# Mutating a minibinder against a peptidyl-prolyl isomerase

The target was a eukaryotic peptidyl-prolyl cis-trans isomerase, an enzyme that speeds rotation of the peptide bond preceding proline. Its binding site combined aromatic and charged side chains with several polar loops.

Target sequence: MSASWHTRTPTEGNPIVFFDVSMGGQPLGRVKMELFADVAPRTCENFRQFCTGDHRDRHTKQPIGYKGCSFHRCIKGFMLQGGDFVKGDGTGCVSIYGSSFADETFVGKHTGAGLLSMANSGPNSNGCQFFITCAPCEWLDGKHVVFGRVVGDGMLTVRRMESVPTGAGNRPNASLHITECGEM

Starting 70-residue minibinder: VPPIHFNEEELAILKREHAAIHARLLRMQAAISPEDRGRRSGEFQRAFARETAEVVERVRAIARRRQAAE

The binder lay across the site using mainly two helices, meeting target residues including R73, S121, W139 and H144. All structures and binding effects here were computed, so experiments might show something different.

1. The first step combined K15->D, F48->Y and A49->F, and the variant was predicted to bind far more weakly than the start. On helix 1, binder K15 had rested against target W139. On helix 2, F48 had met target S121 and H144, while A49 sat against target R73. The variant had no reliable pose, leaving the three effects unresolved, and it was dropped.

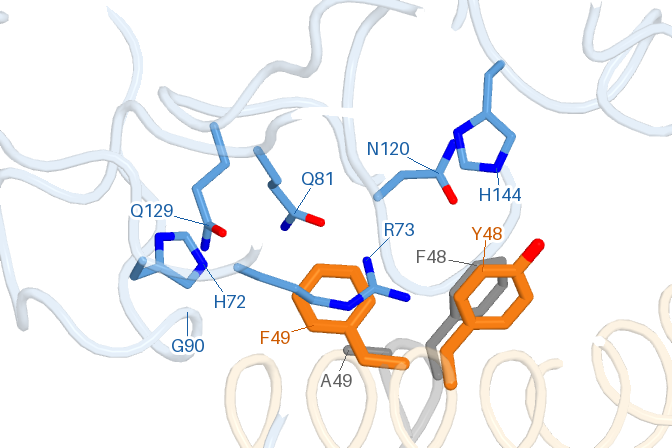
A49->F and F48->Y near target R73, N120 and H144, with old side chains gray, new ones orange and target residues blue. Here and below, any dashes link polar atoms that lie close in one sampled model; some don't hold up in repeat predictions, and the text doesn't count them.

2. L11->F, L14->F and Q45->K yielded a binder expected to grip far less firmly than the start. Both helix 1 leucines had nestled against target W139, and Q45 on helix 2 had hydrogen-bonded to target Q129. Added bulk or charge may have interfered, but no dependable complex emerged to show how.

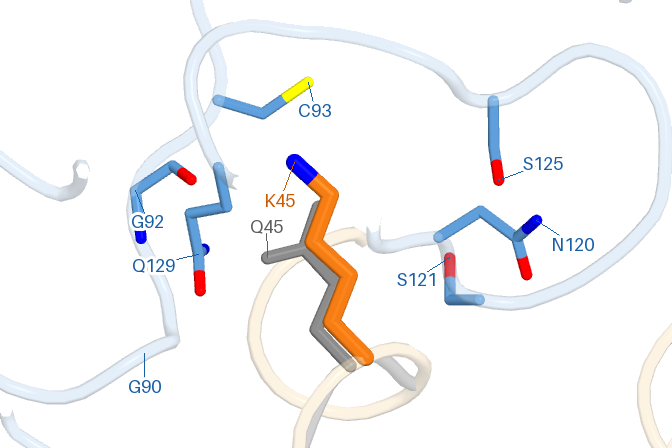
Q45->K beside target N120, S121 and Q129.

3. L14->M left predicted target engagement comparable to the start. Methionine leaned on target W139 as leucine had, suggesting that either nonpolar chain could cover this part of the ring. The starting design was retained.

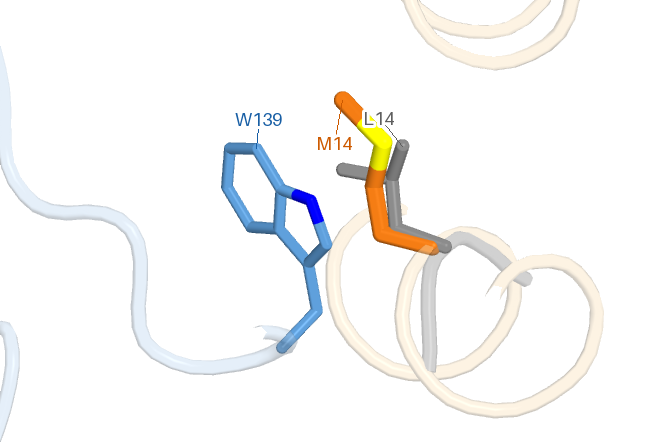
L14->M next to target W139.

4. For R46->T, F48->Y and E57->L, all on helix 2, the computed verdict was a gain. Binder Y48 kept the ring's contacts with target S121 and H144 and added a hydrogen bond to that histidine. The shorter T46 largely withdrew from target T91, and L57 only grazed target I75 and N170. Tyrosine's hydroxyl was a plausible contributor, though it was never tested alone. All three mutations were carried forward.

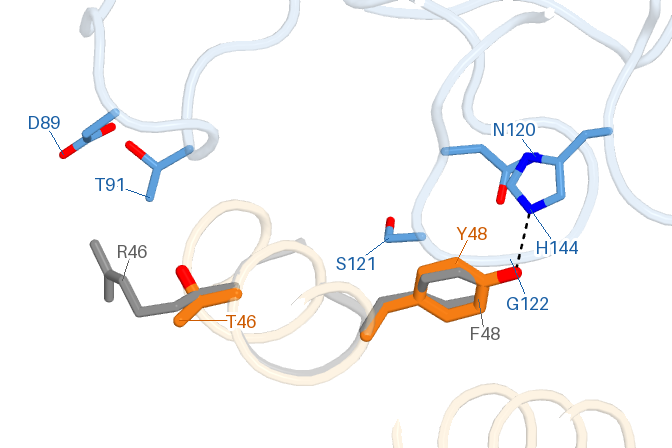
F48->Y and R46->T with target T91, S121 and H144.

5. With A49->D, binding was expected to be poorer than in the best design so far. Aspartate kept the backbone hydrogen bond to target R73 and added a salt bridge to it. Meanwhile, binder Q45 traded its bond to target Q129 for one to the backbone of target N120. That rearrangement, or the cost of stripping water from a charge, may have outweighed the bridge in this setting. Alanine stayed.

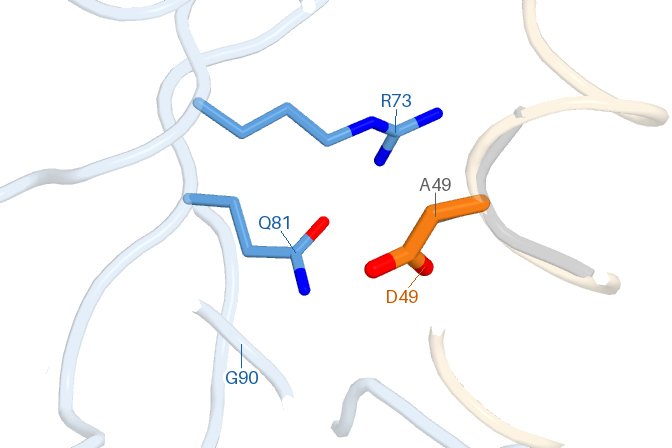
A49->D beside target R73, Q81 and G90.

6. The H18->E variant was predicted to bind far more weakly than the best design so far. On helix 1, H18 had lain against target W139 and K143. The variant could not be placed with confidence, but a charged carboxylate was probably a poor substitute for a ring beside tryptophan.

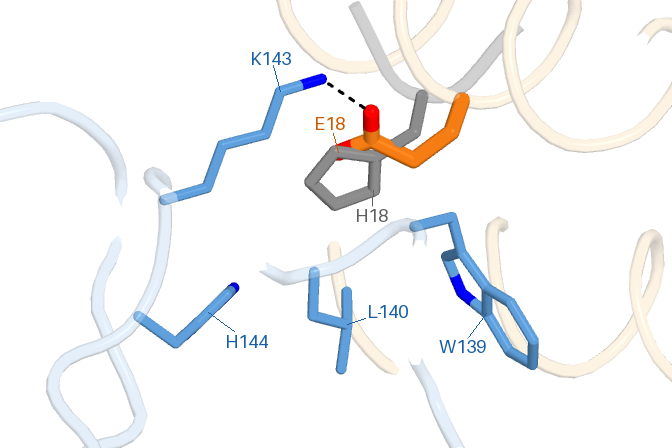
H18->E among target W139, L140, K143 and H144.

7. A19->E gave a binder modelled to hold the target less firmly. Glutamate might seem a natural partner for target K143, yet this helix 1 position only brushed the lysine before and after, and no salt bridge appeared. The contacts did not explain the loss.

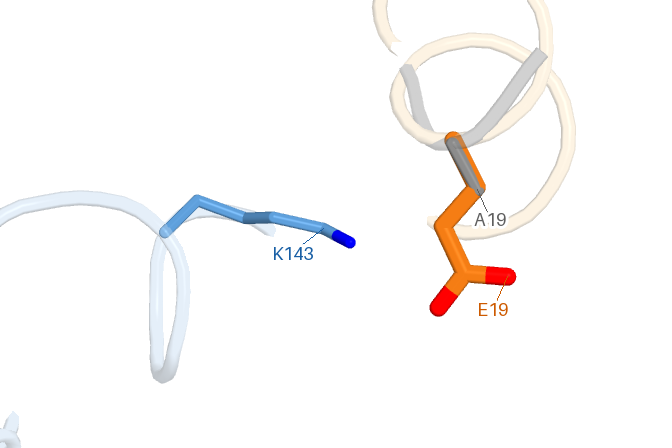
A19->E near target K143.

8. Together, F6->L, H18->N and R60->K greatly reduced predicted engagement. Binder F6, in the opening loop, and H18 had both touched target W139, while R60 on helix 2 had hydrogen-bonded to the backbone of target K76. Removing two rings from around the tryptophan may have hurt, though there was no trustworthy pose to inspect.

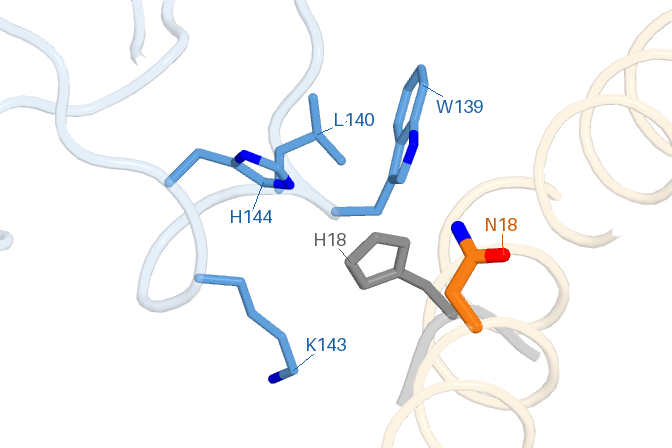
H18->N with target W139, L140, K143 and H144.

9. For Q45->K alone, the computed verdict was a large loss. Glutamine had fitted against target S121 and hydrogen-bonded to target Q129. Lysine is longer, charged and unable to accept a hydrogen bond, any of which could explain why the variant found no convincing placement. This mutation may also have contributed to the loss in step 2.

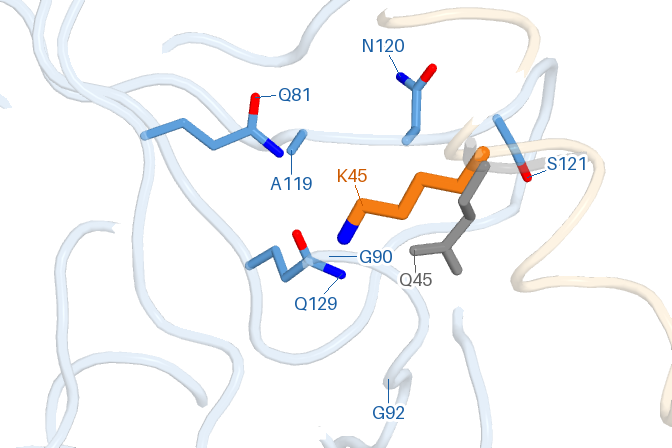
Q45->K near target Q81, N120, S121 and Q129.

10. With Q29->L, binding was expected to be far poorer. Binder Q29, on helix 1, had hydrogen-bonded to the backbone of target S121, which a leucine side chain cannot do. The new pose was uncertain, but the result suggested an important polar anchor. The step 4 variant remained the best design so far.

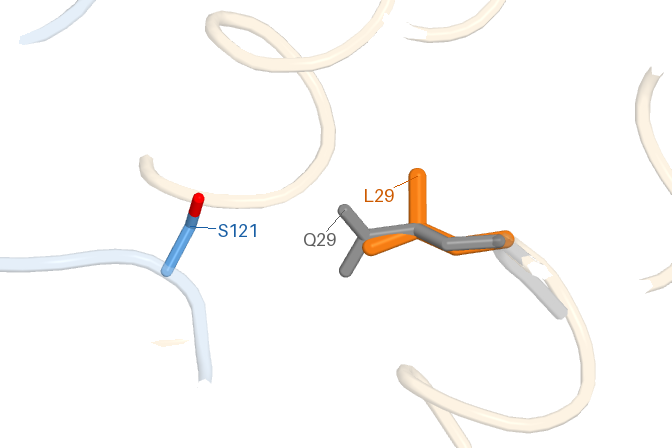
Q29->L beside target S121.

11. The L26->G variant was predicted to bind far more tightly. On helix 1, leucine had pressed against target P123, whereas glycine hardly reached it. Hydrogen bonds appeared from binder H22 to the backbone of target K143, from Q29 to target S121, and from Y48 to target N120, although Q45 lost its bond to target Q129. Removing bulk perhaps let neighbouring side chains settle against the target's loops, outweighing glycine's usual cost in a helix. This became the best design so far.

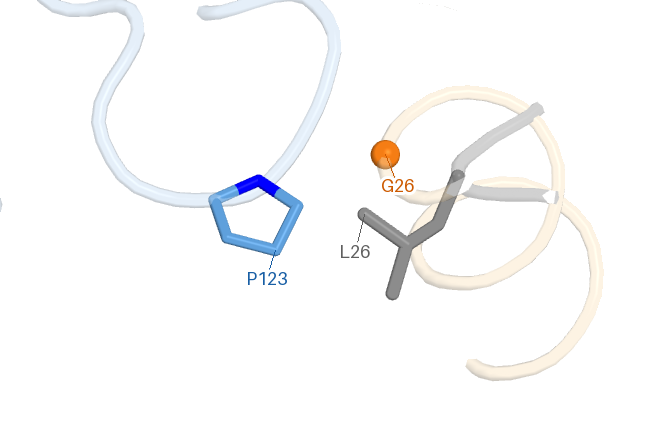
L26->G next to target P123.

12. V1->M, F44->W and T52->V produced a binder expected to grip much less firmly. Binder position 1 made no lasting contact, and position 44 only skimmed target S121 with either ring. On helix 2, T52 had hydrogen-bonded to target R73, but valine, which lacks the hydroxyl, merely grazed target F78. The new bonds from binder Q29 and Y48 also vanished, while H18 gained one to the backbone of target W139. Lost polar contacts seemed a likely cause, though no mutation was isolated.

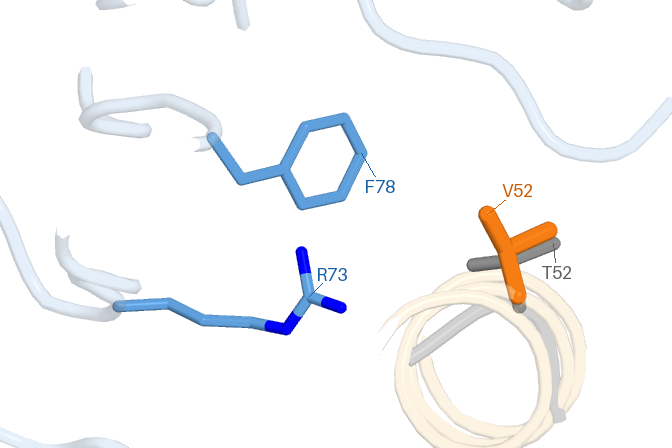
T52->V near target R73 and F78.

13. F44->R, T46->Y and V56->H, all on helix 2, sharply reduced predicted engagement. The first two positions had made only glancing contact, while binder V56 had been tucked against target F78 and W139. A larger, more polar histidine may have suited that aromatic patch badly, but without a credible pose the cause stayed open. The step 11 design was kept.

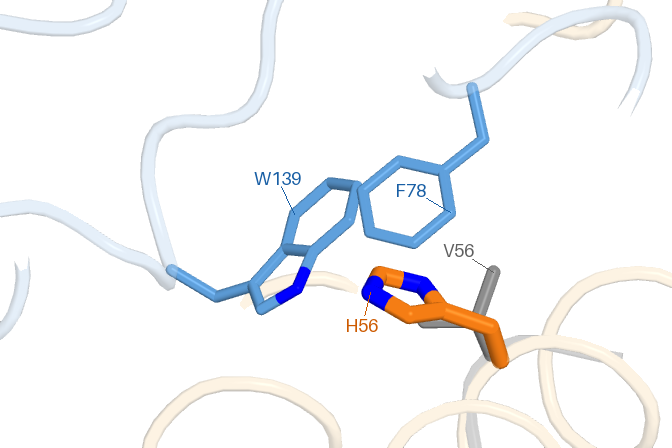
V56->H beside target F78 and W139.

14. For T46->R, A49->D and R60->M, the computed verdict was a gain, and all three were adopted. The restored arginine lay against target T91 again, and binder D49 formed its salt bridge with target R73. M60 rested on target G77 in place of the old bond to target K76. Binder K15 gained packing against target E138 and Q45 bonded to the backbone of target N120, while H22 lost its bond to target K143. Since A49->D alone had hurt in step 5, either its value depended on its surroundings or the other mutations paid for it.

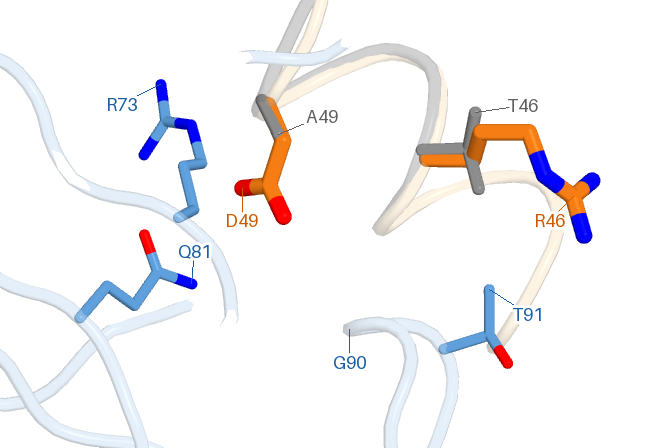
A49->D and T46->R with target R73, G90 and T91.

15. With H18->W, H22->E and Y48->L, binding was expected to be poorer than in the best design so far. Binder W18 reached target F78 but lacked histidine's hydrogen bond to target H144. E22 formed a salt bridge with target K143 while giving up target G122 and P123. L48 lost tyrosine's bonds to target N120 and H144, and binder Q29 let go of the backbone of target S121. The salt bridge from binder K15 to target E138 also disappeared. The new contacts apparently could not replace this network.

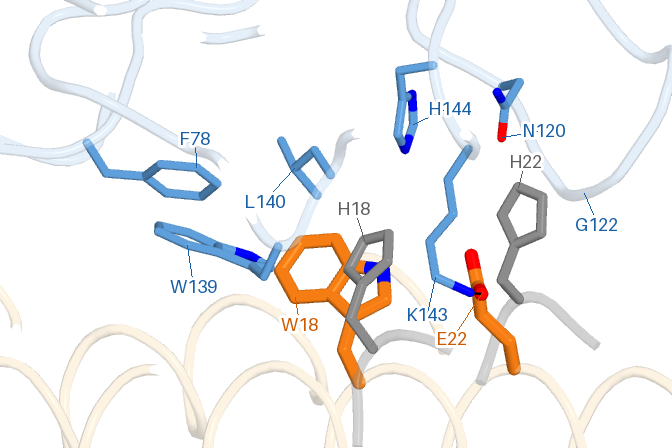
H18->W and H22->E among target F78, W139, K143 and H144.

The best design overall came from step 14. It had a confidently modelled interface and was predicted to bind far better than the start, from which it differed by L26->G, F48->Y, A49->D, E57->L and R60->M.

Final sequence: VPPIHFNEEELAILKREHAAIHARLGRMQAAISPEDRGRRSGEFQRAYDRETAEVVLRVMAIARRRQAAE

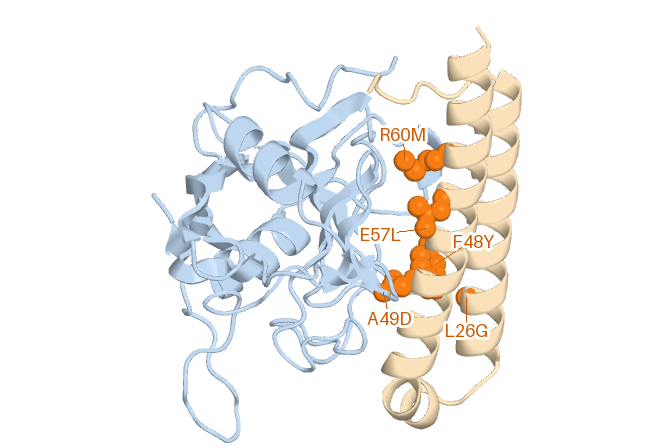
The final complex, with the target pale blue, the binder pale orange and side chains that differ from the start as orange spheres.

The predictions favored a binder that surrounded target W139, here using F6, L11, L14, K15, H18 and V56. Leucine and methionine served equally at binder position 14, histidine fared best at 18, and a compact nonpolar side chain seemed to suit 56.

Along the target's loops, they favored hydrogen bonding from binder glutamines at 29 and 45 and tyrosine at 48, with histidine packing at 22 and glycine leaving room at 26. Target R73 was held by binder T52 and the backbone at 49, where aspartate succeeded only in combination. Binder R46 and M60 added packing against target T91 and G77.

The changes to avoid, by these predictions, were glutamate at binder position 18 or 19, lysine at 45, leucine at 29 and, less certainly, removal of the hydroxyls at 48 and 52. A new salt bridge did not by itself assure better predicted binding, so each added contact had to be weighed against those it displaced.